# Nanobody design against a guanylate cyclase domain-containing protein

Target, from a Candidatus Aminicenantes bacterium: MGSRRRFDYTAIGDTVNLASRLEGACKIYRVPILIGESSAILVRRELLLREVDVVRVVGKTTPVRIYEIIAEKEKATPQEEERVRLFEEALRFYREKAWPEAKIRFELLRDDSLARLYVHRCQEIIEHPPPPDYDGVFVLESK

Starting nanobody, numbered sequentially along the chain: QVQLQESGGGLVQAGGSLRLSCAASGNLSRFKLLGWYRQAPGKEREFVAAIIINGSIVYADSVKGRFTISRDNAKNTVYLQMNSLKPEDTAVYYCASLDNDYWGQGTQVTVSS

Predicted starting complex, target first:
């Protein structure tokens, strides 16, 4: 897990650090490809994307919305489009800290491994409420 | 130490062809969304074509039927074959891996009328 350079300050001038963390995060989210929002904008007309999370890389203060690639838009099925819509609706409740409501919605997507991850996250938060200053942002660790 | 290096740009008459190459310093399997993007003077960078790691290929509407993206895993290289070039295809063409946010330096393509 080598790094050519470490910076002791937040990622001033090191935008590449996000991409290497997203490659590792694919394992966490069990998705083959993750891209940040700036990259998503470039391909959103051609690809059906799904918002996966809002994350923060250790050493950076600005969170980044990240997406997975579901399908080519021209080949996307109505079922895939509906799953994305329902998932992103549940994710909105999650970010608004309406965790029981988010959990119910994620549970409707039982065949979706990312939705099952969020059911688990909702349950953990409900059972172990976070501090009042929790911003809902998942922190990507360096490993 | 991942690098992307474009080559093959140049000046061509309308209706002509060019082939752009993008050599990667690392294994292509690292690049899960690798493609070509272009930027004309005074315009935003726009999508041209990409190969997704699952083998899917996508094109911008403006280049469909004229451009072909391909890759050669043995050479660790992605190609953009550009046929039936039009003056509006004039731009700097960038090779990029969006999943890694790596961009090449760009290669100029100029299509004269």
């Amino acid at each position: 897990m080598g790094s050519r350079r470490r910076f002791d300050y937040t990622a001033i001038g090191d935008t590449v650090n996000l991409a290497s963390r997203l490659e590792g995060a694919c394992k966490i989210y069990r998705v083959p490809i993750l891209i940040g929002e700036s990259s998503a904008i470039l391909v959103r007309r051609e690809l059906l994307l799904r918002e996966v999370d809002v994350v923060r890389v250790v050493g950076k203060t600005t969170p980044v919305r990240i997406y997975e690639i579901i399908a080519e838009k021209e080949k996307a099925t109505p079922q895939e489009e509906e799953r994305v819509r329902l998932f992103e609706e549940a994710l909105r409740f999650y970010r608004e800290k309406a965790w029981p409501e988010a959990k119910i919605r994620f549970e409707l997507l039982r065949d979706d491994s990312l939705a099952r991850l969020y059911v688990h996250r909702c349950q953990e938060i409900i059972e172990h409420p976070p501090p009042p200053d929790y911003d809902g942002v998942f922190v990507l660790e360096s490993k | 130490q991942v690098q992307l290096q474009e080559s093959g740009g140049g000046l061509v008459q309308a209706g002509g062809s060019l082939r752009l190459s993008c050599a990667a310093s690392g294994n292509l399997s690292r690049f899960k969304l690798l493609g070509w993007y272009r930027q004309a003077p005074g315009k935003e960078r726009e999508f041209v074509a990409a190969i997704i790691i699952n083998g899917s290929i996508v094109y911008a509407d403006s280049v469909k039927g004229r451009f072909t993206i391909s890759r050669d895993n043995a050479k660790n290289t992605v190609y953009l074959q550009m046929n039936s070039l039009k003056p509006e295809d004039t731009a700097v063409y960038y090779c990029a891996s969006l999943d890694n946010d790596y961009w090449g330096q760009g290669t100029q393509v100029t299509v004269s009328s």

All structures and binding effects here are computed predictions that still await experimental testing.

## The CDR loops and the target's hydrophobic surface

Trial 1 combined L33I, I57Y and D101E. The binder's Leu33 (CDR1) had packed against target Ile69, while Ile57 (CDR2) grazed target Glu72 and Asp101 (CDR3) grazed target Thr15 and Ala19. This variant was predicted to bind better and became the incumbent. Glu101 packed on helical Ala19, whereas the other new residues made only light contact. Glutamate's longer reach may have helped, but no mutation was tested alone.

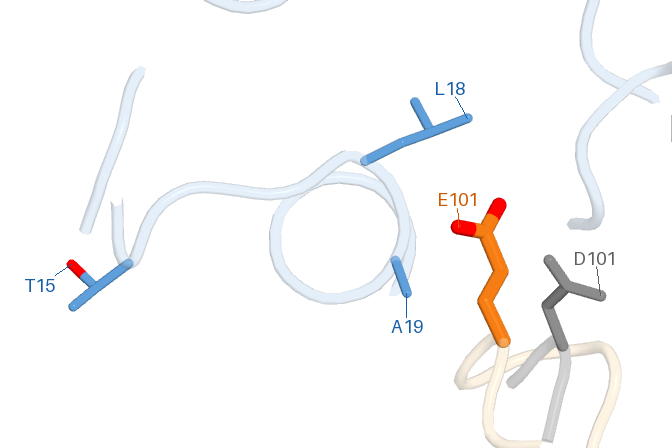
D101E beside target Thr15, Leu18 and Ala19, with the old side chain gray, the new one orange and target residues blue. Here and below, any dashes link polar atoms that lie close in one sampled model; the discussion ignores those that don't recur across predictions.

Trial 2 made I52Y, N100D and Y102M. The binder's Ile52 (CDR2) had packed on target Leu47; in CDR3, Asn100 brushed target Ala19 and Tyr102 lay against target Arg4. The mutations greatly weakened predicted affinity. No reliable pose emerged, though a tyrosine at 52 could have crowded Leu47.

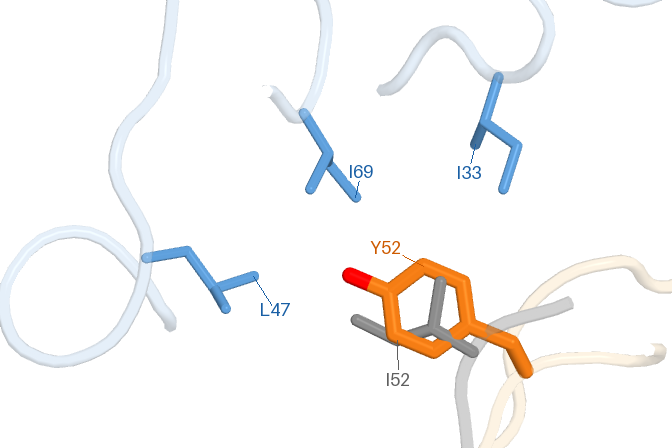
I52Y near target Ile33, Leu47 and Ile69.

Trial 3 tried I33L, I52L and E101D. The binder's Ile33 had skimmed target Ile33, Leu47 and Ile69, its Ile52 rested on Leu47, and its Glu101 on Ala19. The sequence containing these mutations bound far more loosely in the model, with no dependable pose. Two were reversions, casting suspicion on I52L: leucine branches differently and may not fit where isoleucine did.

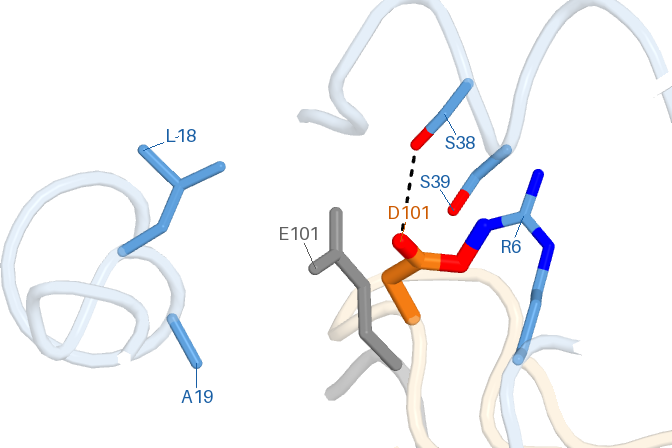
E101D with target Arg6, Leu18, Ala19, Ser38 and Ser39.

Trial 4 made I53V in CDR2, where isoleucine had packed on the target's loop residue Ile33. The variant was expected to bind about the same and was not kept. Valine preserved the contact, suggesting that the extra carbon mattered little.

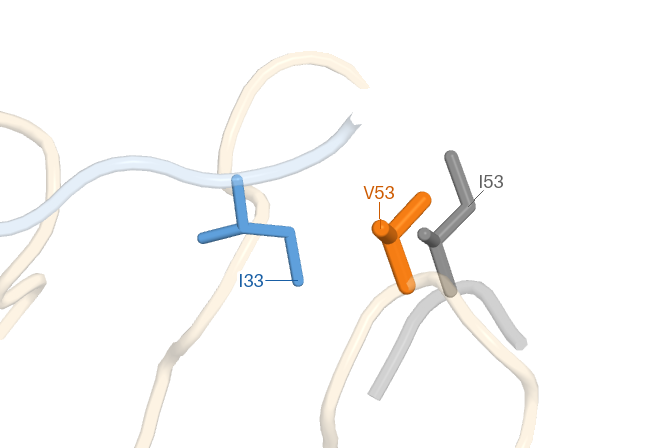
I53V next to target Ile33.

Trial 5 introduced I52F, Y57H and D99M. The binder's Ile52 had packed on target Leu47, Tyr57 grazed target Glu72, and Asp99 (CDR3) lightly touched target Ala19 and Ile33 through Ile35. Predicted affinity fell sharply, and the complex could not be modelled confidently. Replacing Ile52 was again a plausible cause, though not an isolated one.

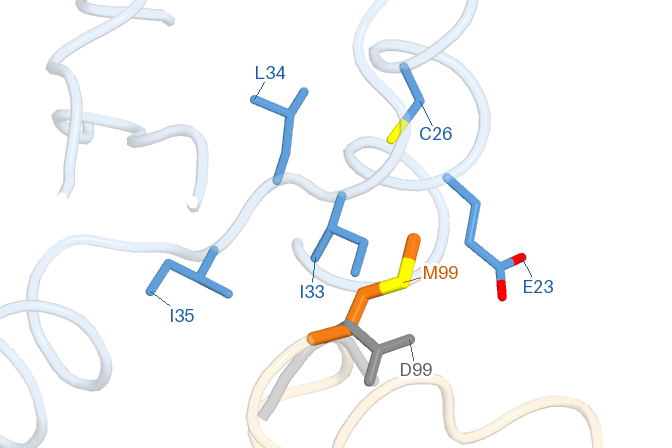
D99M among target Glu23, Cys26, Ile33, Leu34 and Ile35.

Trial 6 combined V58Y, D99V and E101V. The binder's Val58 (CDR2) had nestled against target Glu46, Leu47 and Glu72, with Asp99 skimming the stretch around target Leu34 and Glu101 resting on Ala19. This sequence was computed to bind much more loosely and had no convincing pose. Tyrosine may have been too large for valine's niche, or losing two acidic groups may have unsettled CDR3.

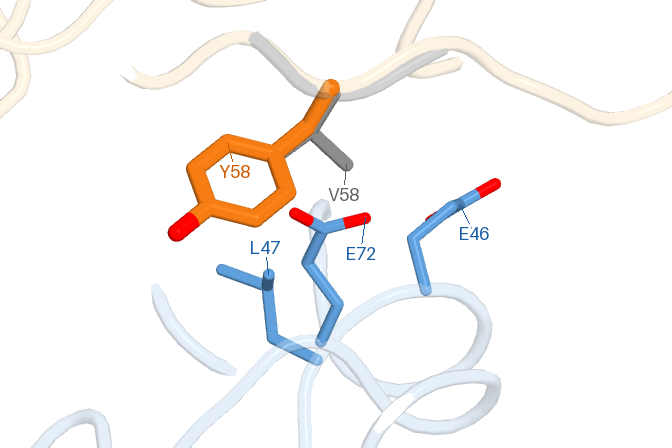
V58Y near target Glu46, Leu47 and Glu72, with the variant laid onto the earlier design's pose.

## CDR3 and the target's helices

Trial 7 made Y102D, replacing the CDR3 tyrosine that had packed on target Arg4. The variant was predicted to bind better and became the incumbent. Despite its opposite charge, Asp102 made no lasting contact with Arg4 or any other target residue. Instead, the pose shifted and the binder's framework Tyr37 packed on helical target Leu42. Removing the ring probably let the nanobody settle more favorably.

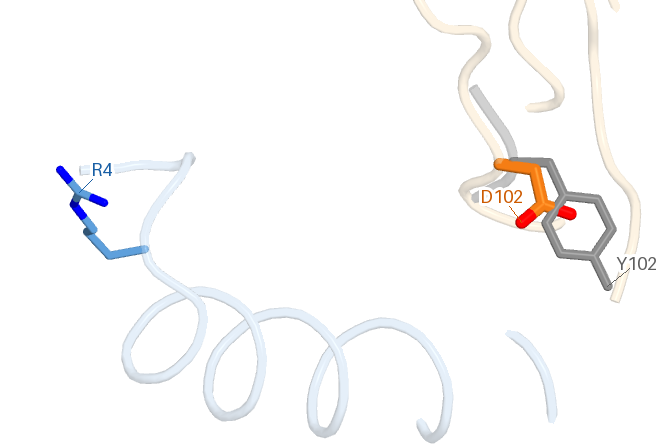
Y102D and target Arg4.

Trial 8 tried S56Y, Y59R and L98D. In CDR2, Ser56 had hydrogen-bonded to and packed on target Glu72, and Tyr59 grazed target Glu46; in CDR3, Leu98 packed on target Ser39 and Val43. The mutations severely weakened computed affinity, leaving no trustworthy pose. Burying aspartate's charge against a largely nonpolar helix face was one likely cost.

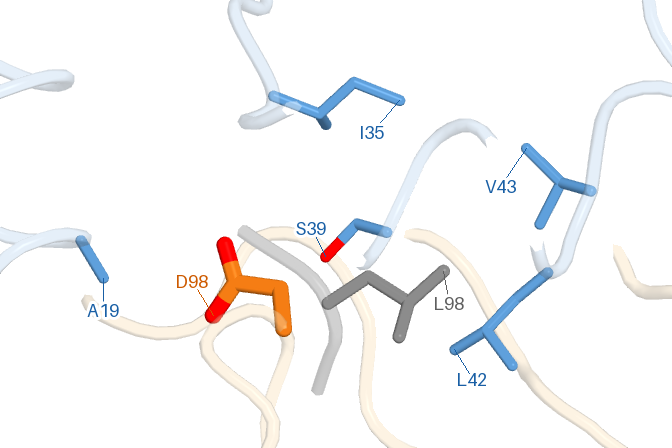
L98D amid target Ala19, Ile35, Ser39, Leu42 and Val43.

Trial 9 made I53T, S56K and L98M, at binder positions that had contacted target Ile33, Glu72, and Ser39 with Val43, respectively. The resulting sequence bound far more loosely in the prediction. Met98 kept leucine's packing and added a backbone hydrogen bond to Ser39. However, polar Thr53 only grazed target Ile33, and Lys56 lost Glu72 despite their complementary charges. The binder's Ile33 gained packing on target Ile33, while its Glu101 lost packing on Ala19. The contacts pointed more toward the CDR2 mutations than toward methionine.

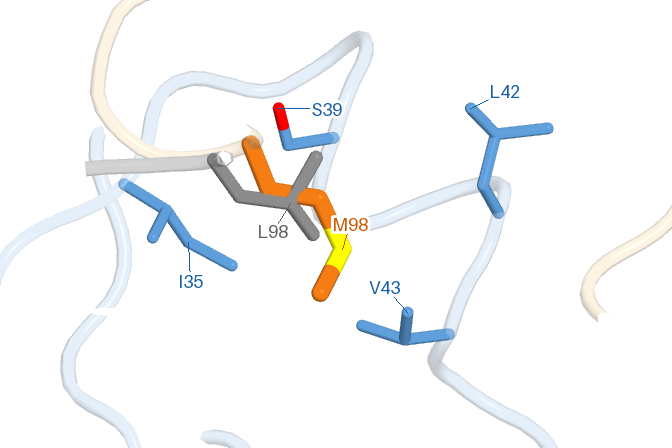
L98M against target Ile35, Ser39, Leu42 and Val43.

Trial 10 made D99E, where the binder's aspartate had brushed target Ala19, Leu34 and Ile35. This variant was predicted to bind worse. Glu99 still touched the target only lightly, now including Ile33, and the binder's Glu101 lost its packing on Ala19. In this background, the longer side chain seemed to disturb CDR3 without compensation.

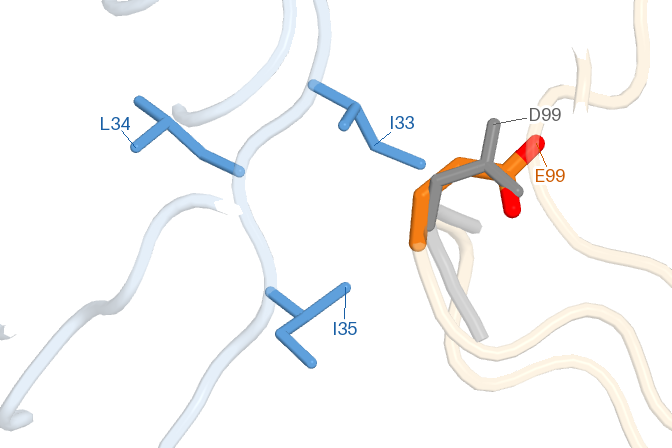
D99E alongside target Ile33, Leu34 and Ile35.

## CDR1 and CDR2 along the target's strands

Trial 11 combined R30L, S56L and Y59G. The binder's Arg30 (CDR1) had grazed target Glu23, Ser56 hydrogen-bonded to target Glu72, and Tyr59 grazed target Glu46. Modelled affinity dropped steeply, with no reliable pose. Leucine cannot supply serine's hydrogen bond and glycine may have loosened the CDR2 strand, but the cause remained unresolved.

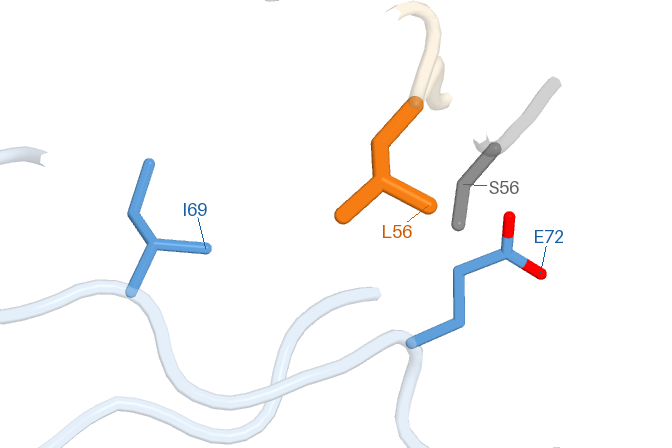
S56L near target Ile69 and Glu72.

Trial 12 tried V58I, N100L and E101D. The binder's Val58 had packed on target Glu46, Leu47 and Glu72, while Asn100 brushed Ala19 and Glu101 packed on it. The sequence bound about as tightly in the model, so the incumbent stayed. Ile58 kept Leu47 and Glu72 but lost Glu46, Leu100 and Asp101 made only glancing contacts, and the binder's Ile53 lost packing on target Ile33. These contacts were apparently dispensable here, so E101D was unlikely to explain trial 3 alone.

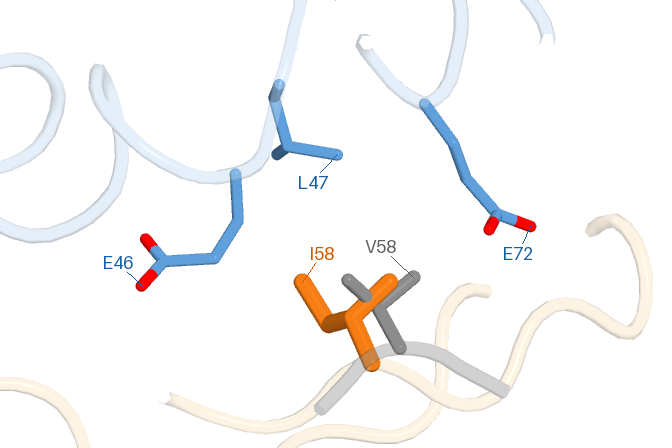
V58I with target Glu46, Leu47 and Glu72.

Trial 13 made I33L, at the binder residue that now packed on target Ile69. The variant was expected to bind worse. Leucine kept that contact, but its surroundings rearranged. The binder's Leu98 traded target Val43 for Leu42 and Asp99 gained target Ile33, while Ile53 and Ser56 lost packing on target Ile33 and Glu72, respectively. The changed branching may have nudged CDR2 out of place.

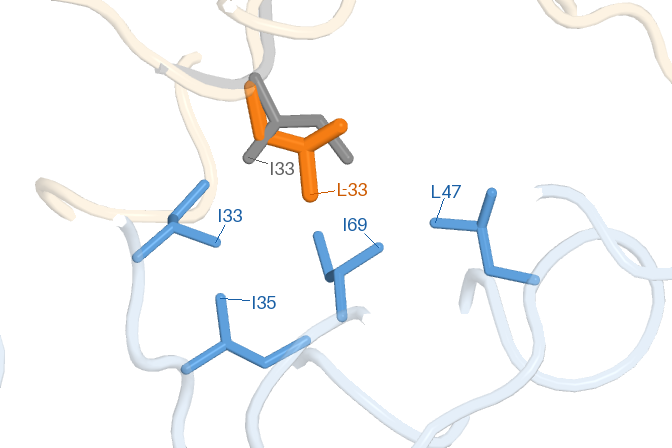
I33L among target Ile33, Ile35, Leu47 and Ile69.

Trial 14 combined S29L, I33L and D99E. The binder's Ser29 (CDR1) had no steady target contact, Ile33 packed on target Ile69, and Asp99 brushed target Ala19, Leu34 and Ile35. Together the mutations improved predicted affinity and gave a new incumbent, although I33L and D99E had each fared worse alone. Leu33 now packed on target Ile35 as well as Ile69, and Glu99 on target Ile33. The binder's Ile53 moved from target Ile33 to Pro32, and Ser56 lost its hydrogen bond and packing with Glu72. Leu29 made no steady contact, so it may have reshaped CDR1, or the other two mutations may have complemented each other.

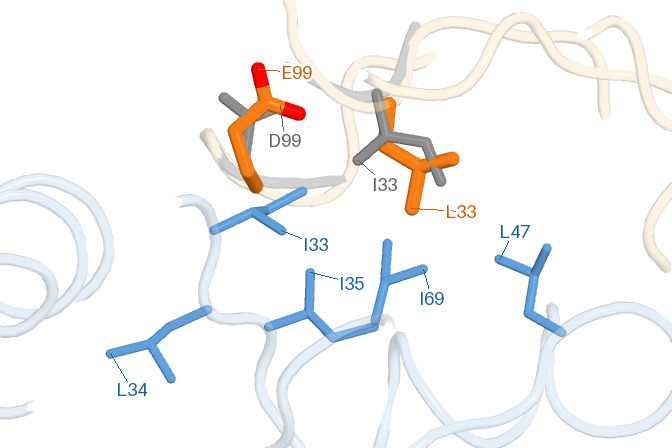
I33L and D99E against target Ile33, Leu34, Ile35, Leu47 and Ile69.

## The CDR3 edge near target Ser39 and Leu18

Trial 15 made L98A, where the binder's leucine had packed on target Ser39. This sequence bound far more loosely in the prediction. Ala98 packed on target Ile35 and formed a backbone hydrogen bond to Ser39, but the pose shifted. The binder's Leu33 traded Ile35 for Val43 and Glu99 gained Ala19, while Ile52 and Ile53 lost their packing on Leu47 and Pro32. Leucine's bulk probably held the nanobody at an angle that kept CDR2 seated.

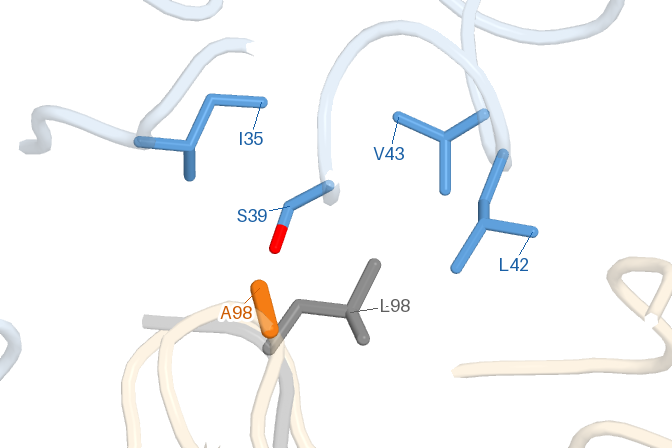
L98A beside target Ile35, Ser39, Leu42 and Val43.

Trial 16 tried I53Y, Y59K and E101T. The binder's Ile53 had packed on target Pro32, Tyr59 grazed target Glu46, and Glu101 skimmed target Thr15 and Leu18. The variant was predicted to bind much worse and could not be placed with confidence. A ring at 53 may have crowded the target's loop, or losing Tyr59 may have unsettled CDR2.

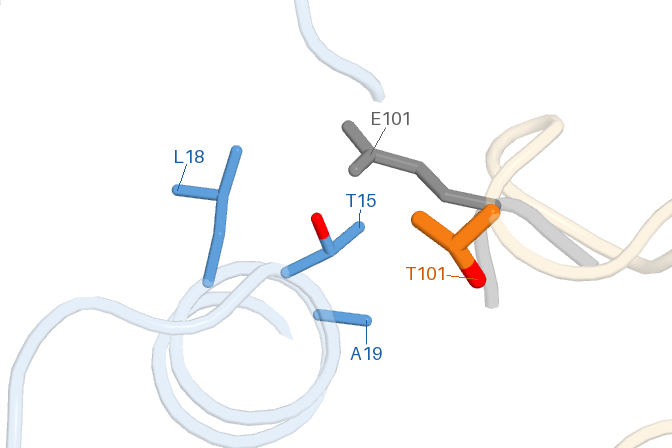
E101T near target Thr15, Leu18 and Ala19, with the variant laid onto the earlier design's pose.

## The assembled interface

The best design came from trial 14. It carried S29L, I57Y, D99E, D101E and Y102D, with position 33 back at leucine, and was predicted to bind far better than the start through a confidently modelled interface.

Final sequence: QVQLQESGGGLVQAGGSLRLSCAASGNLLRFKLLGWYRQAPGKEREFVAAIIINGSYVYADSVKGRFTISRDNAKNTVYLQMNSLKPEDTAVYYCASLENEDWGQGTQVTVSS

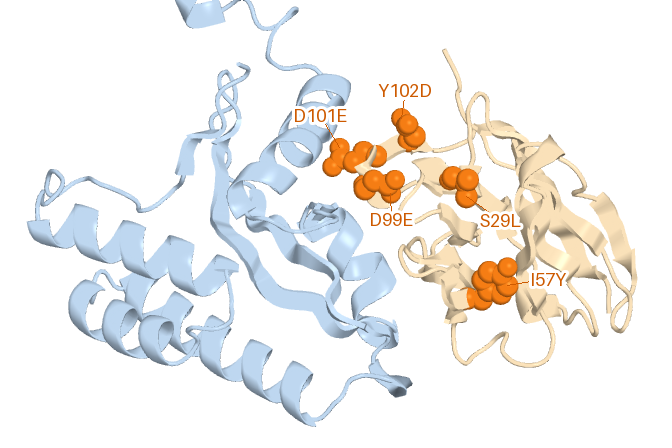
The whole final complex, with the target pale blue, the binder pale orange and side chains that differ from the start as orange spheres.

## What the target wants from a binder

The predictions favored close-fitting aliphatic side chains on the target's hydrophobic surface: binder Leu33 on Ile35 and Ile69, Ile52 on Leu47, Ile53 on Pro32, and Val58 between Glu46, Leu47 and Glu72. Valine at 53 and isoleucine at 58 were tolerated, and the preferred residues at 33 and 99 depended on the accompanying mutations. In CDR3, the models favored leucine's bulk at 98 against Ser39, and aspartate over tyrosine at 102.

The binder's framework also carried the interface, with Tyr37, Phe47 and Trp103 covering target Leu42, Val43 and Glu46. Binder Lys32 hydrogen-bonded to the backbone of target Pro32, and Lys64 formed a salt bridge with target Glu74, although binder Asp61 placed a like charge nearby. None of these positions was varied.

The clearest change to avoid was shrinking Leu98 to alanine. The predictions also disfavored every variant that replaced Ile52, Ser56 or Tyr59, put tyrosine at 53 or 58, or put a charge at 98, though each of those changes came bundled with others.